User: A methionine lies at the heart of this site, among leucines and valines on the helices of a RING-type E3 ubiquitin transferase from cotton (Gossypium). How does a 63-residue minibinder meet it?

Target sequence: MHLRLDTDVLEIQSHQEELKVRISELERSLALYRSRNSVVELKASLCKIEEMKKRIEELEYVLQSCEHRIEFLEGNEERWKEQLYHSQNQIQNRDYIMGRAVAQIQKVDDQLQTMAMQANVLSVKYELESDQGQELASLLKEVKALSIKAKPYL

Starting binder: MSLLEEAKKLLIRFLSFMVSAISYMIENPDSPDVGVDEEELKELKEDKEEYQKEIEELEKELQ

Here is the predicted structure of the unmutated complex.
Amino acid sequence: MHLRLDTDVLEIQSHQEELKVRISELERSLALYRSRNSVVELKASLCKIEEMKKRIEELEYVLQSCEHRIEFLEGNEERWKEQLYHSQNQIQNRDYIMGRAVAQIQKVDDQLQTMAMQANVLSVKYELESDQGQELASLLKEVKALSIKAKPYL
Amino acid sequence: MSLLEEAKKLLIRFLSFMVSAISYMIENPDSPDVGVDEEELKELKEDKEEYQKEIEELEKELQ
């Protein structure tokens, strides 16, 4: 009666020990599984971080290349502006010189027309010799030819 | 030769013709084909001097 109860207690205690050992084994296996999964996730995250760093470096290189290209184009624009300014000044100076030349041609043409009129008055008022009459006719012809040459400029 | 140089050279030739014609009239005032009085002679002398100055000016411009 007393010994049978003691045997049942020992049997229960033995099963408790077996269960405690199994629980401990399962807890250790679960801890190892969780630790291993955390390491795998960390390695995946580190690989992704490394890929992102590489992409950032590539983008920085491209951005720096674009900045250098912009500086080059801005330098070219400044050079083109300077060349345009000098070309405009050369055109203005040429137009000034041309305007003076046209004014001088107009003045001399007017003087030649005045001389032609005075020569005709002289020839009518005083009888010119045959040689003088021929020279005057030649001069009047040349004045007419010059006025035709000058017409496009006036 | 430029058109402006041609025009100035022609103007010099024209002025030289006028000086030559006037010089003849000054030297022969009583000639039948001239017949100038003292008033006209003075005007011709003044005109000659003016034309000679214009020739000198044009010759400087062509240098």
């Amino acid at each position: 009666m007393h010994l049978r109860l003691d045997t049942d207690v020992l049997e229960i205690q033995s099963h408790q020990e077996e269960l405690k050992v199994r629980i401990s084994e399962l807890e250790r296996s679960l801890a190892l599984y969780r630790s291993r999964n955390s390491v795998v996730e960390l390695k995946a995250s580190l690989c992704k971080i490394e890929e992102m760093k590489k992409r950032i470096e590539e983008l920085e290189y491209v951005l720096q290349s674009c900045e250098h290209r912009i500086e080059f184009l801005e330098g070219n624009e400044e050079r083109w502006k300077e060349q345009l300014y000098h070309s405009q000044n050369q055109i203005q100076n040429r137009d000034y010189i041309m305007g003076r030349a046209v004014a001088q041609i107009q003045k001399v043409d007017d003087q030649l027309q005045t001389m032609a009129m005075q020569a005709n008055v002289l020839s009518v008022k005083y009888e010119l010799e045959s040689d003088q009459g021929q020279e005057l006719a030649s001069l009047l012809k040349e004045v007419k030819a010059l006025s035709i040459k000058a017409k496009p400029y006036l | 030769m430029s058109l402006l140089e041609e025009a100035k050279k022609l103007l010099i030739r024209f002025l030289s013709f006028m000086v030559s014609a006037i010089s003849y009239m000054i030297e022969n005032p009583d000639s039948p084909d001239v017949g100038v009085d003292e008033e006209e002679l003075k005007e011709l002398k003044e005109d000659k001097e003016e034309y000679q100055k214009e020739i000198e000016e044009l010759e400087k411009e062509l240098q």

Expert: The binder's first helix runs across that methionine, Met115, and its nonpolar neighbours. A loop reaches the target's Tyr126, and the second helix adds contacts at Lys125, Met115 and Gln118. All structures and binding outcomes here are computational estimates, and none has been measured.

User: What does L15F do in the binder's first helix?

Expert: It is predicted to bind far worse than the starting design. Leu15 rests against the target's Met115, whereas with phenylalanine no reliable complex emerges. The rigid ring may be too bulky there.

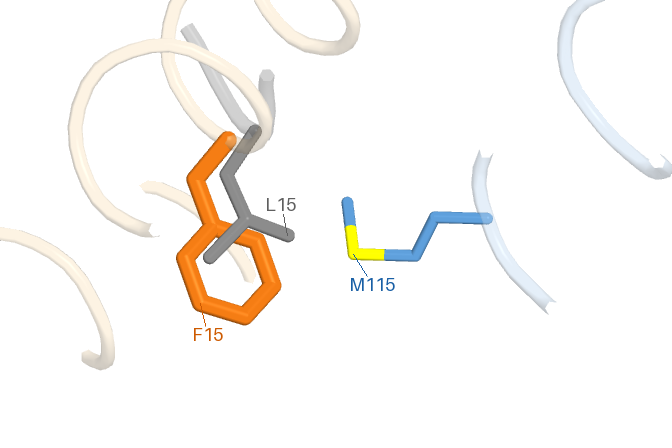
L15F beside Met115, with the old side chain gray, the new one orange and target residues blue. Throughout, dashed lines are the polar contacts of just the one model drawn; the description keeps to bonds found in a majority of the models.

User: And F14V+D33S, in the first helix and the loop?

Expert: This design ranks higher and becomes the current lead. Phe14 reaches a broad target patch including Met115, Ala116, Leu136, Leu139 and Val143, while valine keeps just Met115 and Leu139. Ser33 brushes Tyr126 and Glu127, and removes a negative charge near the target's Glu129. Less crowding or less repulsion could explain the gain.

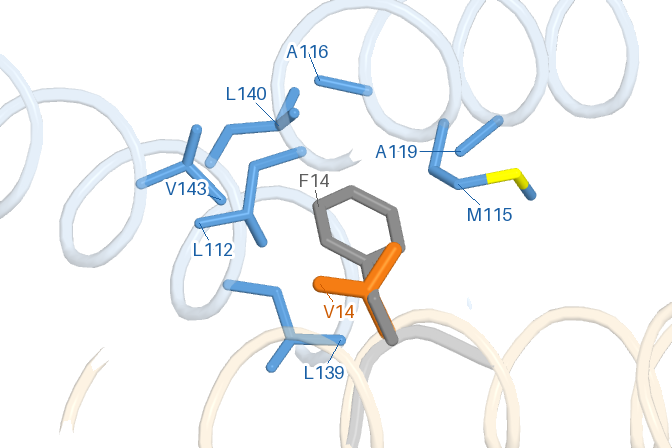
F14V among target residues including Leu112, Met115, Leu139 and Val143.

User: What about L58T in the second helix?

Expert: The prediction is for better binding, so Thr58 joins Val14 and Ser33 in the current lead. Neither leucine nor the smaller, more polar threonine touches the target consistently, so the contacts leave this unexplained.

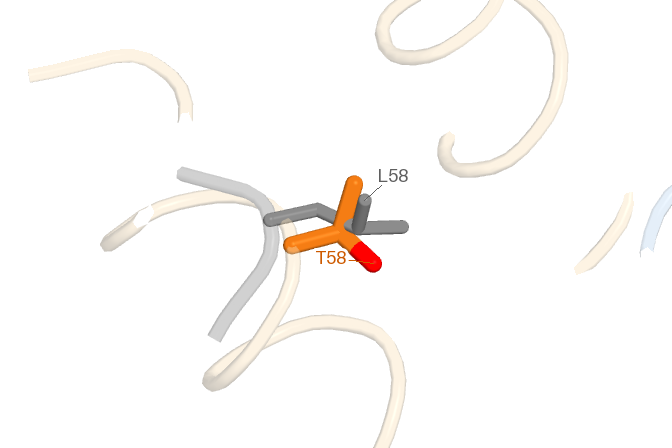
L58T, with no target residue near enough to draw.

User: How does K8P+Y51H fare, with a substitution in each helix?

Expert: It ranks lower than the current lead. Lys8 lies against the target's Val108, which proline only grazes. His51 keeps Tyr51's contact with Met115 but loses its hydrogen bond to Gln118, while the binder's Leu4 picks up Ala101. The lost bond or proline's disruption of the helix could be responsible.

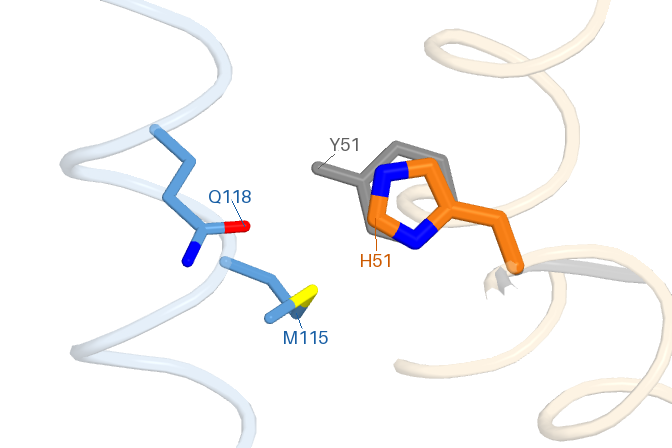
Y51H beside the target's Met115 and Gln118.

User: What about isoleucines in the first helix and loop, K8I+V36I?

Expert: The ranking is about the same, so the current lead stays. Ile8 has less contact with the target's Val108 than lysine does, and Ile36 meets Tyr126 as valine does. Both positions seem to tolerate this branched, nonpolar side chain.

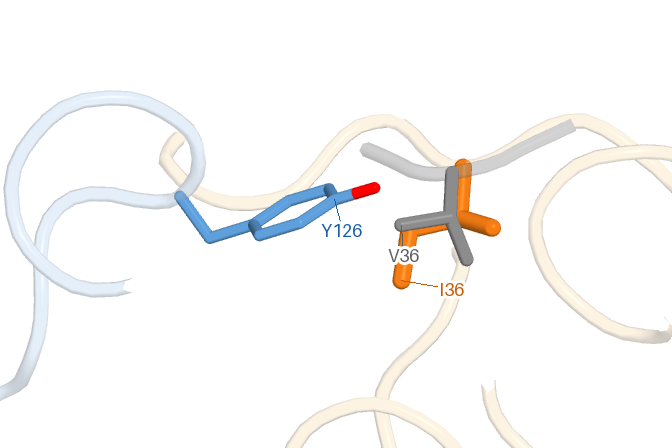
V36I next to the target's Tyr126.

User: What happens with L3E, near the binder's N-terminus?

Expert: A much weaker binder is expected. Leu3 nestles among the target's Ile105, Lys149, Ala150 and Tyr153, and the glutamate variant has no dependable bound arrangement. Despite the nearby lysine, this spot appears to suit nonpolar packing more than a negative charge.

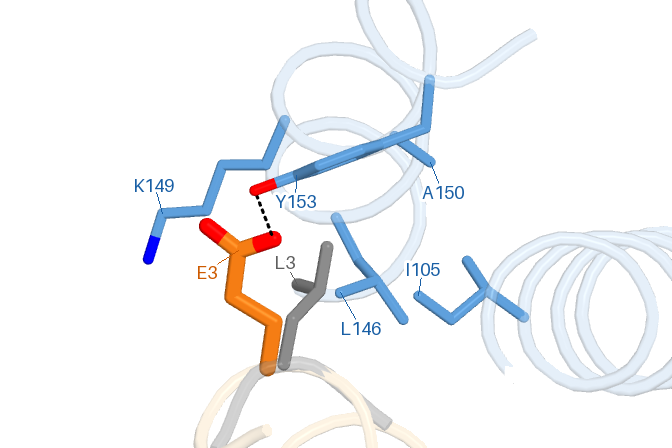
L3E amid the target's Ile105, Leu146, Lys149, Ala150 and Tyr153.

User: And M18W+A21S, further along that helix?

Expert: It ranks far lower, and its placement on the target is uncertain. In the current lead, Met18 fits against Met115, Gln118, Ala119 and Leu122, and Ala21 touches Leu128. Tryptophan may overfill a space suited to flexible methionine, though the polar serine could also contribute.

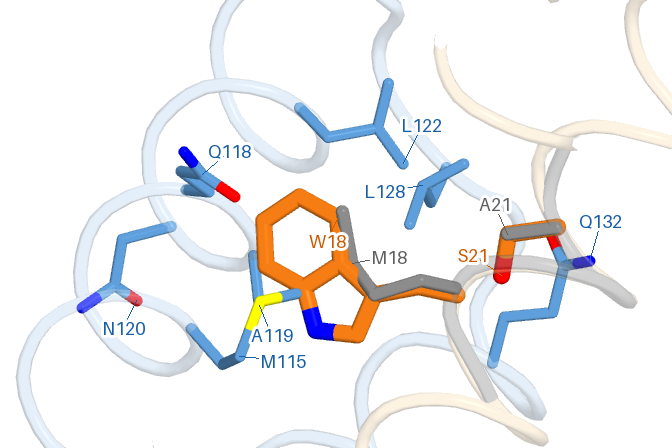
M18W+A21S overlaid on the earlier pose, near the target's Met115, Gln118, Leu122 and Leu128.

User: What does K8Q+L44A do across the two helices?

Expert: It is predicted to bind worse. Gln8 only skims the target's Val108, and Ala44 gives up Leu44's contact with Tyr126. The binder's Met25 also loses Leu122, and Val36 loses Tyr126. Leu44 may support this whole corner, although its effect is not isolated.

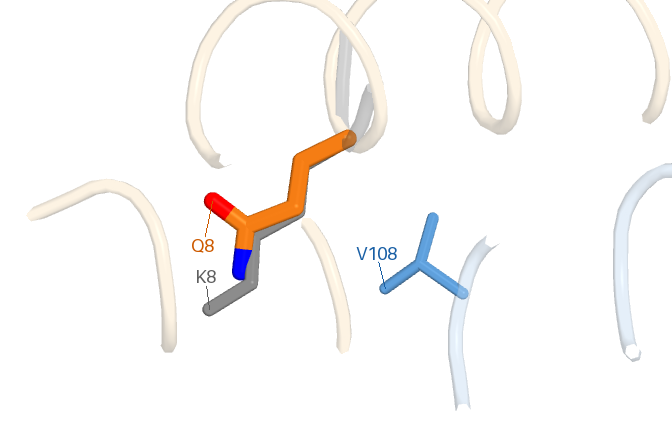
K8Q beside the target's Val108.

User: How about L4W+L11K, both in the first helix?

Expert: This design falls far lower in the ranking. Leu4 normally meets the target's Gln104 and Ile105, and Leu11 covers Val108, Gln111 and Leu112, but the variant yields no convincing complex. Burying lysine's charge is a plausible cost, as is accommodating tryptophan.

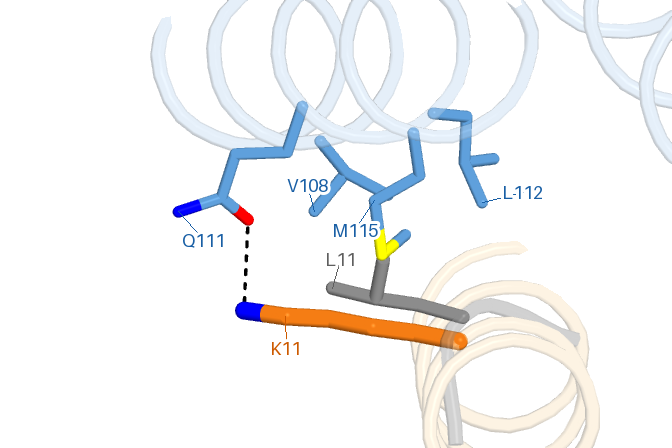
L11K facing the target's Val108, Gln111, Leu112 and Met115.

User: And L10Q+Y51R, one in each helix?

Expert: Predicted binding is far worse, with no trustworthy pose. Leu10 sits among the target's Leu112, Glu142, Val143 and Leu146, a largely nonpolar pocket that probably suits glutamine poorly. Arginine also replaces the tyrosine that touches Met115 and hydrogen-bonds to Gln118, so either could matter.

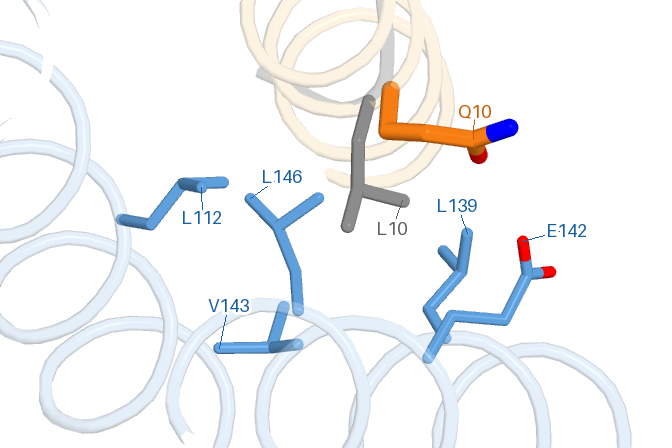
L10Q superimposed on the earlier pose, near the target's Leu112, Glu142, Val143 and Leu146.

User: What comes of F17Y+V36W, in the first helix and loop?

Expert: It is expected to be a weaker binder. Tyr17 keeps Phe17's contacts with the target's Glu135, Leu136 and Leu139, but trades Leu128 and Gln132 for Ser123, Tyr126 and Glu127, hydrogen-bonding to Glu127. Trp36 leaves Tyr126 and just grazes Leu122. The binder's Ala21 and Tyr24 now reach Tyr126, while Lys8 loses Val108. The new contacts apparently do not compensate for the rearrangement.

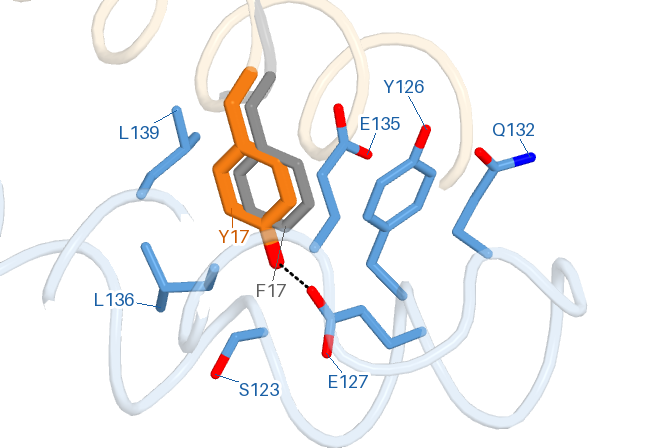
F17Y with target residues including Tyr126, Glu127, Leu136 and Leu139.

User: What about L10F alone?

Expert: It ranks far lower. Leucine's fit against the target's Leu112, Val143 and Leu146 gives way to an unresolved binding mode. Since phenylalanine is also nonpolar, size and shape probably matter in this pocket.

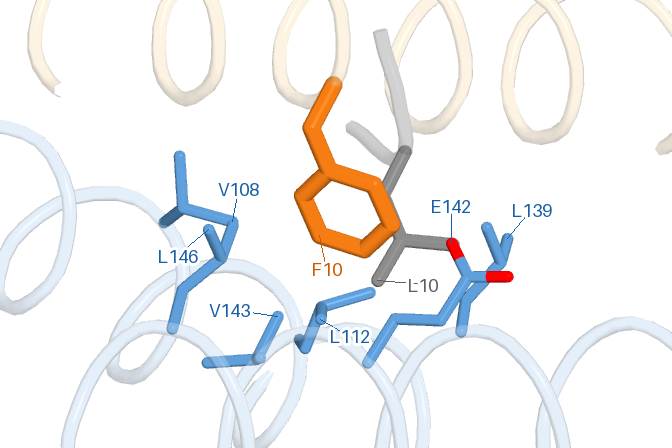
L10F surrounded by target residues including Leu112, Val143 and Leu146.

User: And arginines in the first helix, L10R+M18R?

Expert: The design is predicted to bind far worse, and no credible complex forms. Leu10 and Met18 cover mostly nonpolar target surface, around Leu112 and Met115 respectively. Long, charged side chains would likely be costly to bury there, even with Glu142 near position 10.

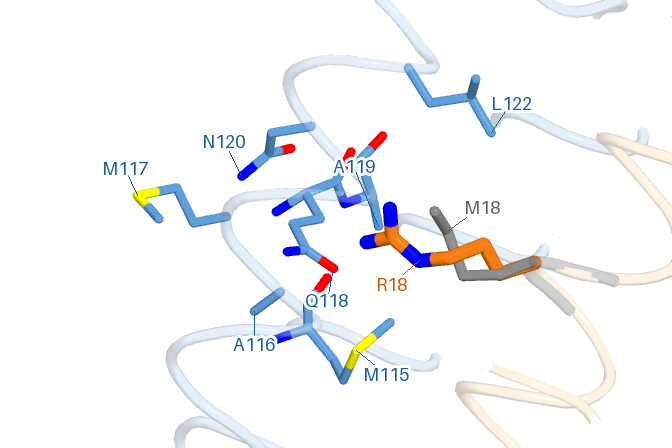
M18R laid onto the earlier pose, near the target's Met115, Gln118, Ala119 and Leu122.

User: How does L10A+F17Y compare with the current lead?

Expert: A far weaker binder is expected. Ala10 retains only the target's Leu112, and the binder's Ala7 loses Leu146. Tyr17 keeps Gln132, Leu136 and Leu139, gains Ala119, and drops Leu128 and Glu135. An underfilled pocket at position 10 is a likely cause, though tyrosine may share the blame.

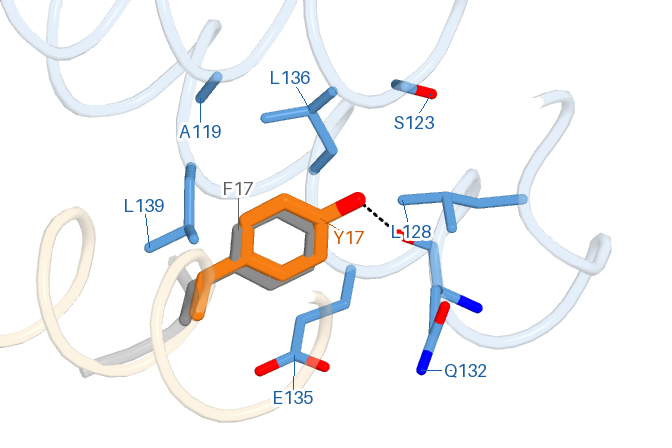
F17Y near target residues including Ala119, Gln132, Leu136 and Leu139.

User: What about K8I+F17R, both in the first helix?

Expert: It ranks far lower and cannot be placed confidently on the target. Lys8's contact is Val108, while Phe17 lies against a patch including Leu128, Leu136 and Leu139. Ile8 is tolerated alongside Ile36, which points to arginine's charge among those leucines as the likelier problem.

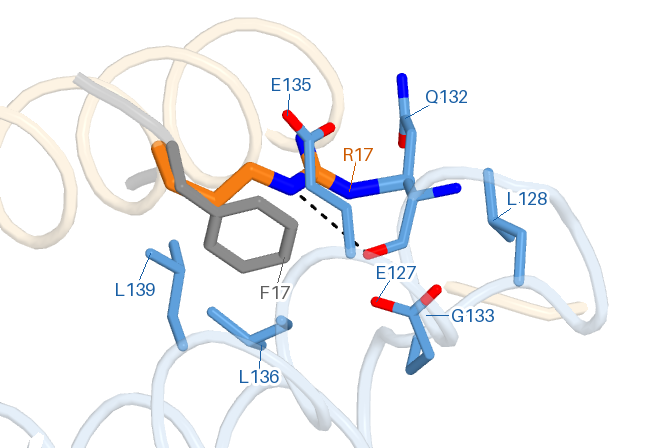
F17R near target residues including Leu128, Glu135, Leu136 and Leu139.

User: What does V34F do in the binder's loop?

Expert: Predicted binding is essentially unchanged, and the current lead stands. Phenylalanine settles against the target's Tyr126, which valine hardly reaches, while the binder's Leu3 loses Ile105. The added aromatic contact brings no clear net benefit.

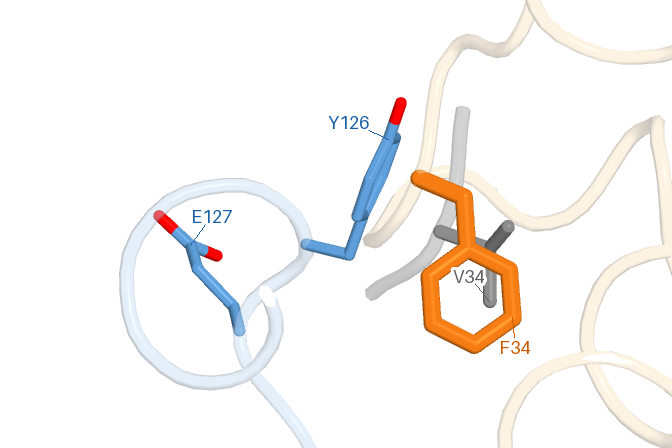
V34F beside the target's Tyr126 and Glu127.

User: And V34A at the same position?

Expert: It ranks about level with the current lead. Alanine loses valine's faint contact with the target's Tyr126. With both larger and smaller side chains tolerated, position 34 seems to contribute little.

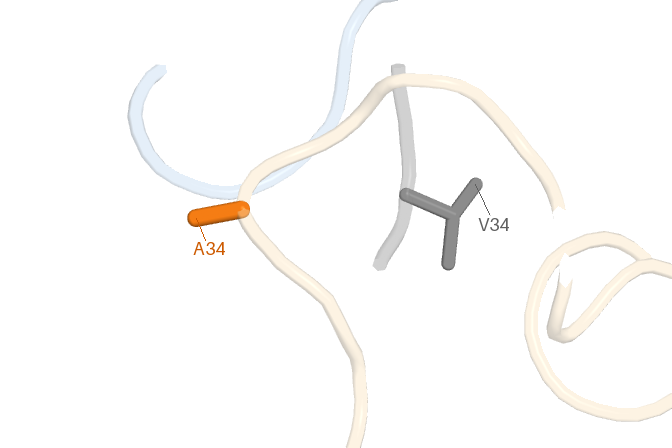
V34A with the old binder laid onto the new pose and no target residue near enough to draw.

User: How does V14I+E54M fare, with a change in each helix?

Expert: It is predicted to bind better and becomes the current lead. Ile14 keeps the target's Met115 but loses Leu139. Glu54 only brushes Met115, whereas Met54 lies against Gln111. Elsewhere, the binder's Leu3 loses Ile105, Leu11 loses Val108, and Tyr24 loses a hydrogen bond to Glu129. Replacing a charge with methionine's packing may help, but neither substitution can be credited alone.

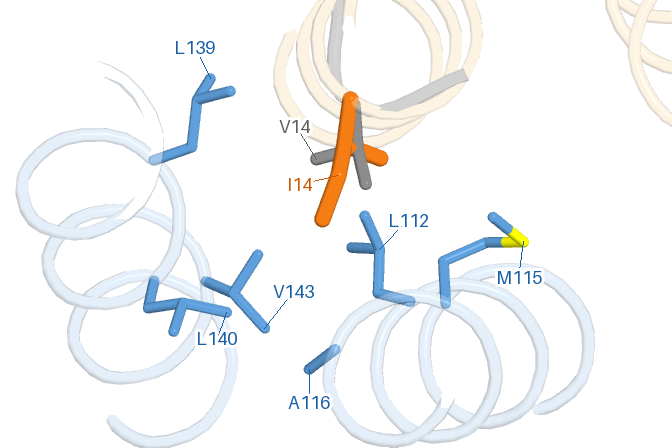
V14I among target residues including Leu112, Met115, Leu139 and Val143.

User: And F17L+M18P, side by side in the first helix?

Expert: This design ranks far lower, with no well-defined complex. Phe17 covers the target's Leu136 and Leu139, and Met18 spans Met115 to Leu122. Leucine offers less surface than the ring, and proline probably disturbs the helix while removing methionine's reach.

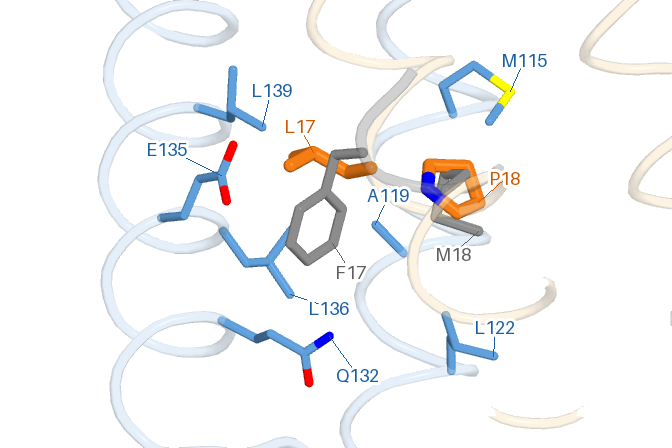
F17L+M18P overlaid on the earlier pose, near the target's Met115, Leu122, Leu136 and Leu139.

User: Which design is best overall?

Expert: The one carrying F14I+D33S+E54M+L58T relative to the start. It is predicted to bind far better than the starting design, with a confidently modelled interface.

Final binder: MSLLEEAKKLLIRILSFMVSAISYMIENPDSPSVGVDEEELKELKEDKEEYQKMIEETEKELQ

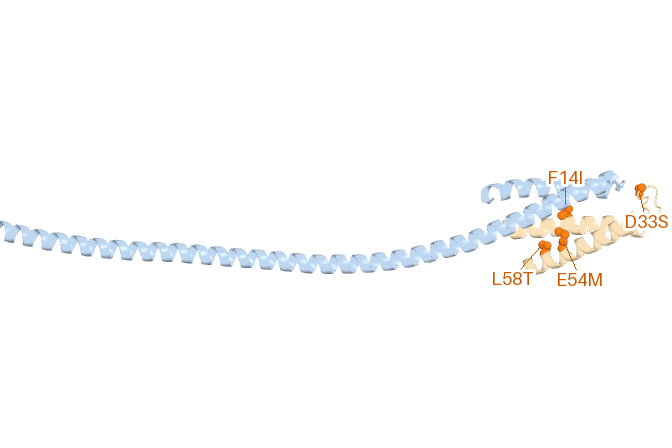
The final complex, with the target pale blue, the binder pale orange and side chains that differ from the start as orange spheres.

User: What does this target want from a binder?

Expert: The predictions favor a closely fitted nonpolar face on the first helix. Single substitutions support leucine at position 3 against the target's Tyr153, at 10 among Leu112, Val143 and Leu146, and at 15 against Met115. Paired substitutions suggest keeping Leu4, Leu11, Phe17 and Met18 too. At position 14, the higher-ranking designs carry valine or isoleucine, though each arrives with another change.

Around that core, the best model has salt bridges from the binder's Glu6, Arg13, Glu40 and Glu61 to the target's Lys149, Glu142, Lys125 and Lys107, respectively. Tyr51 hydrogen-bonds to Gln118, Met54 meets Gln111, and the uncharged Ser33 makes a backbone hydrogen bond with Glu127. Thr58 is favored without a clear contact explanation, and position 34 is permissive.

The predictions argue against charges on the nonpolar face and phenylalanine at 10 or 15. Less directly, they also disfavor tryptophan at 18, proline in the first helix, and shrinking Leu10 or Leu44.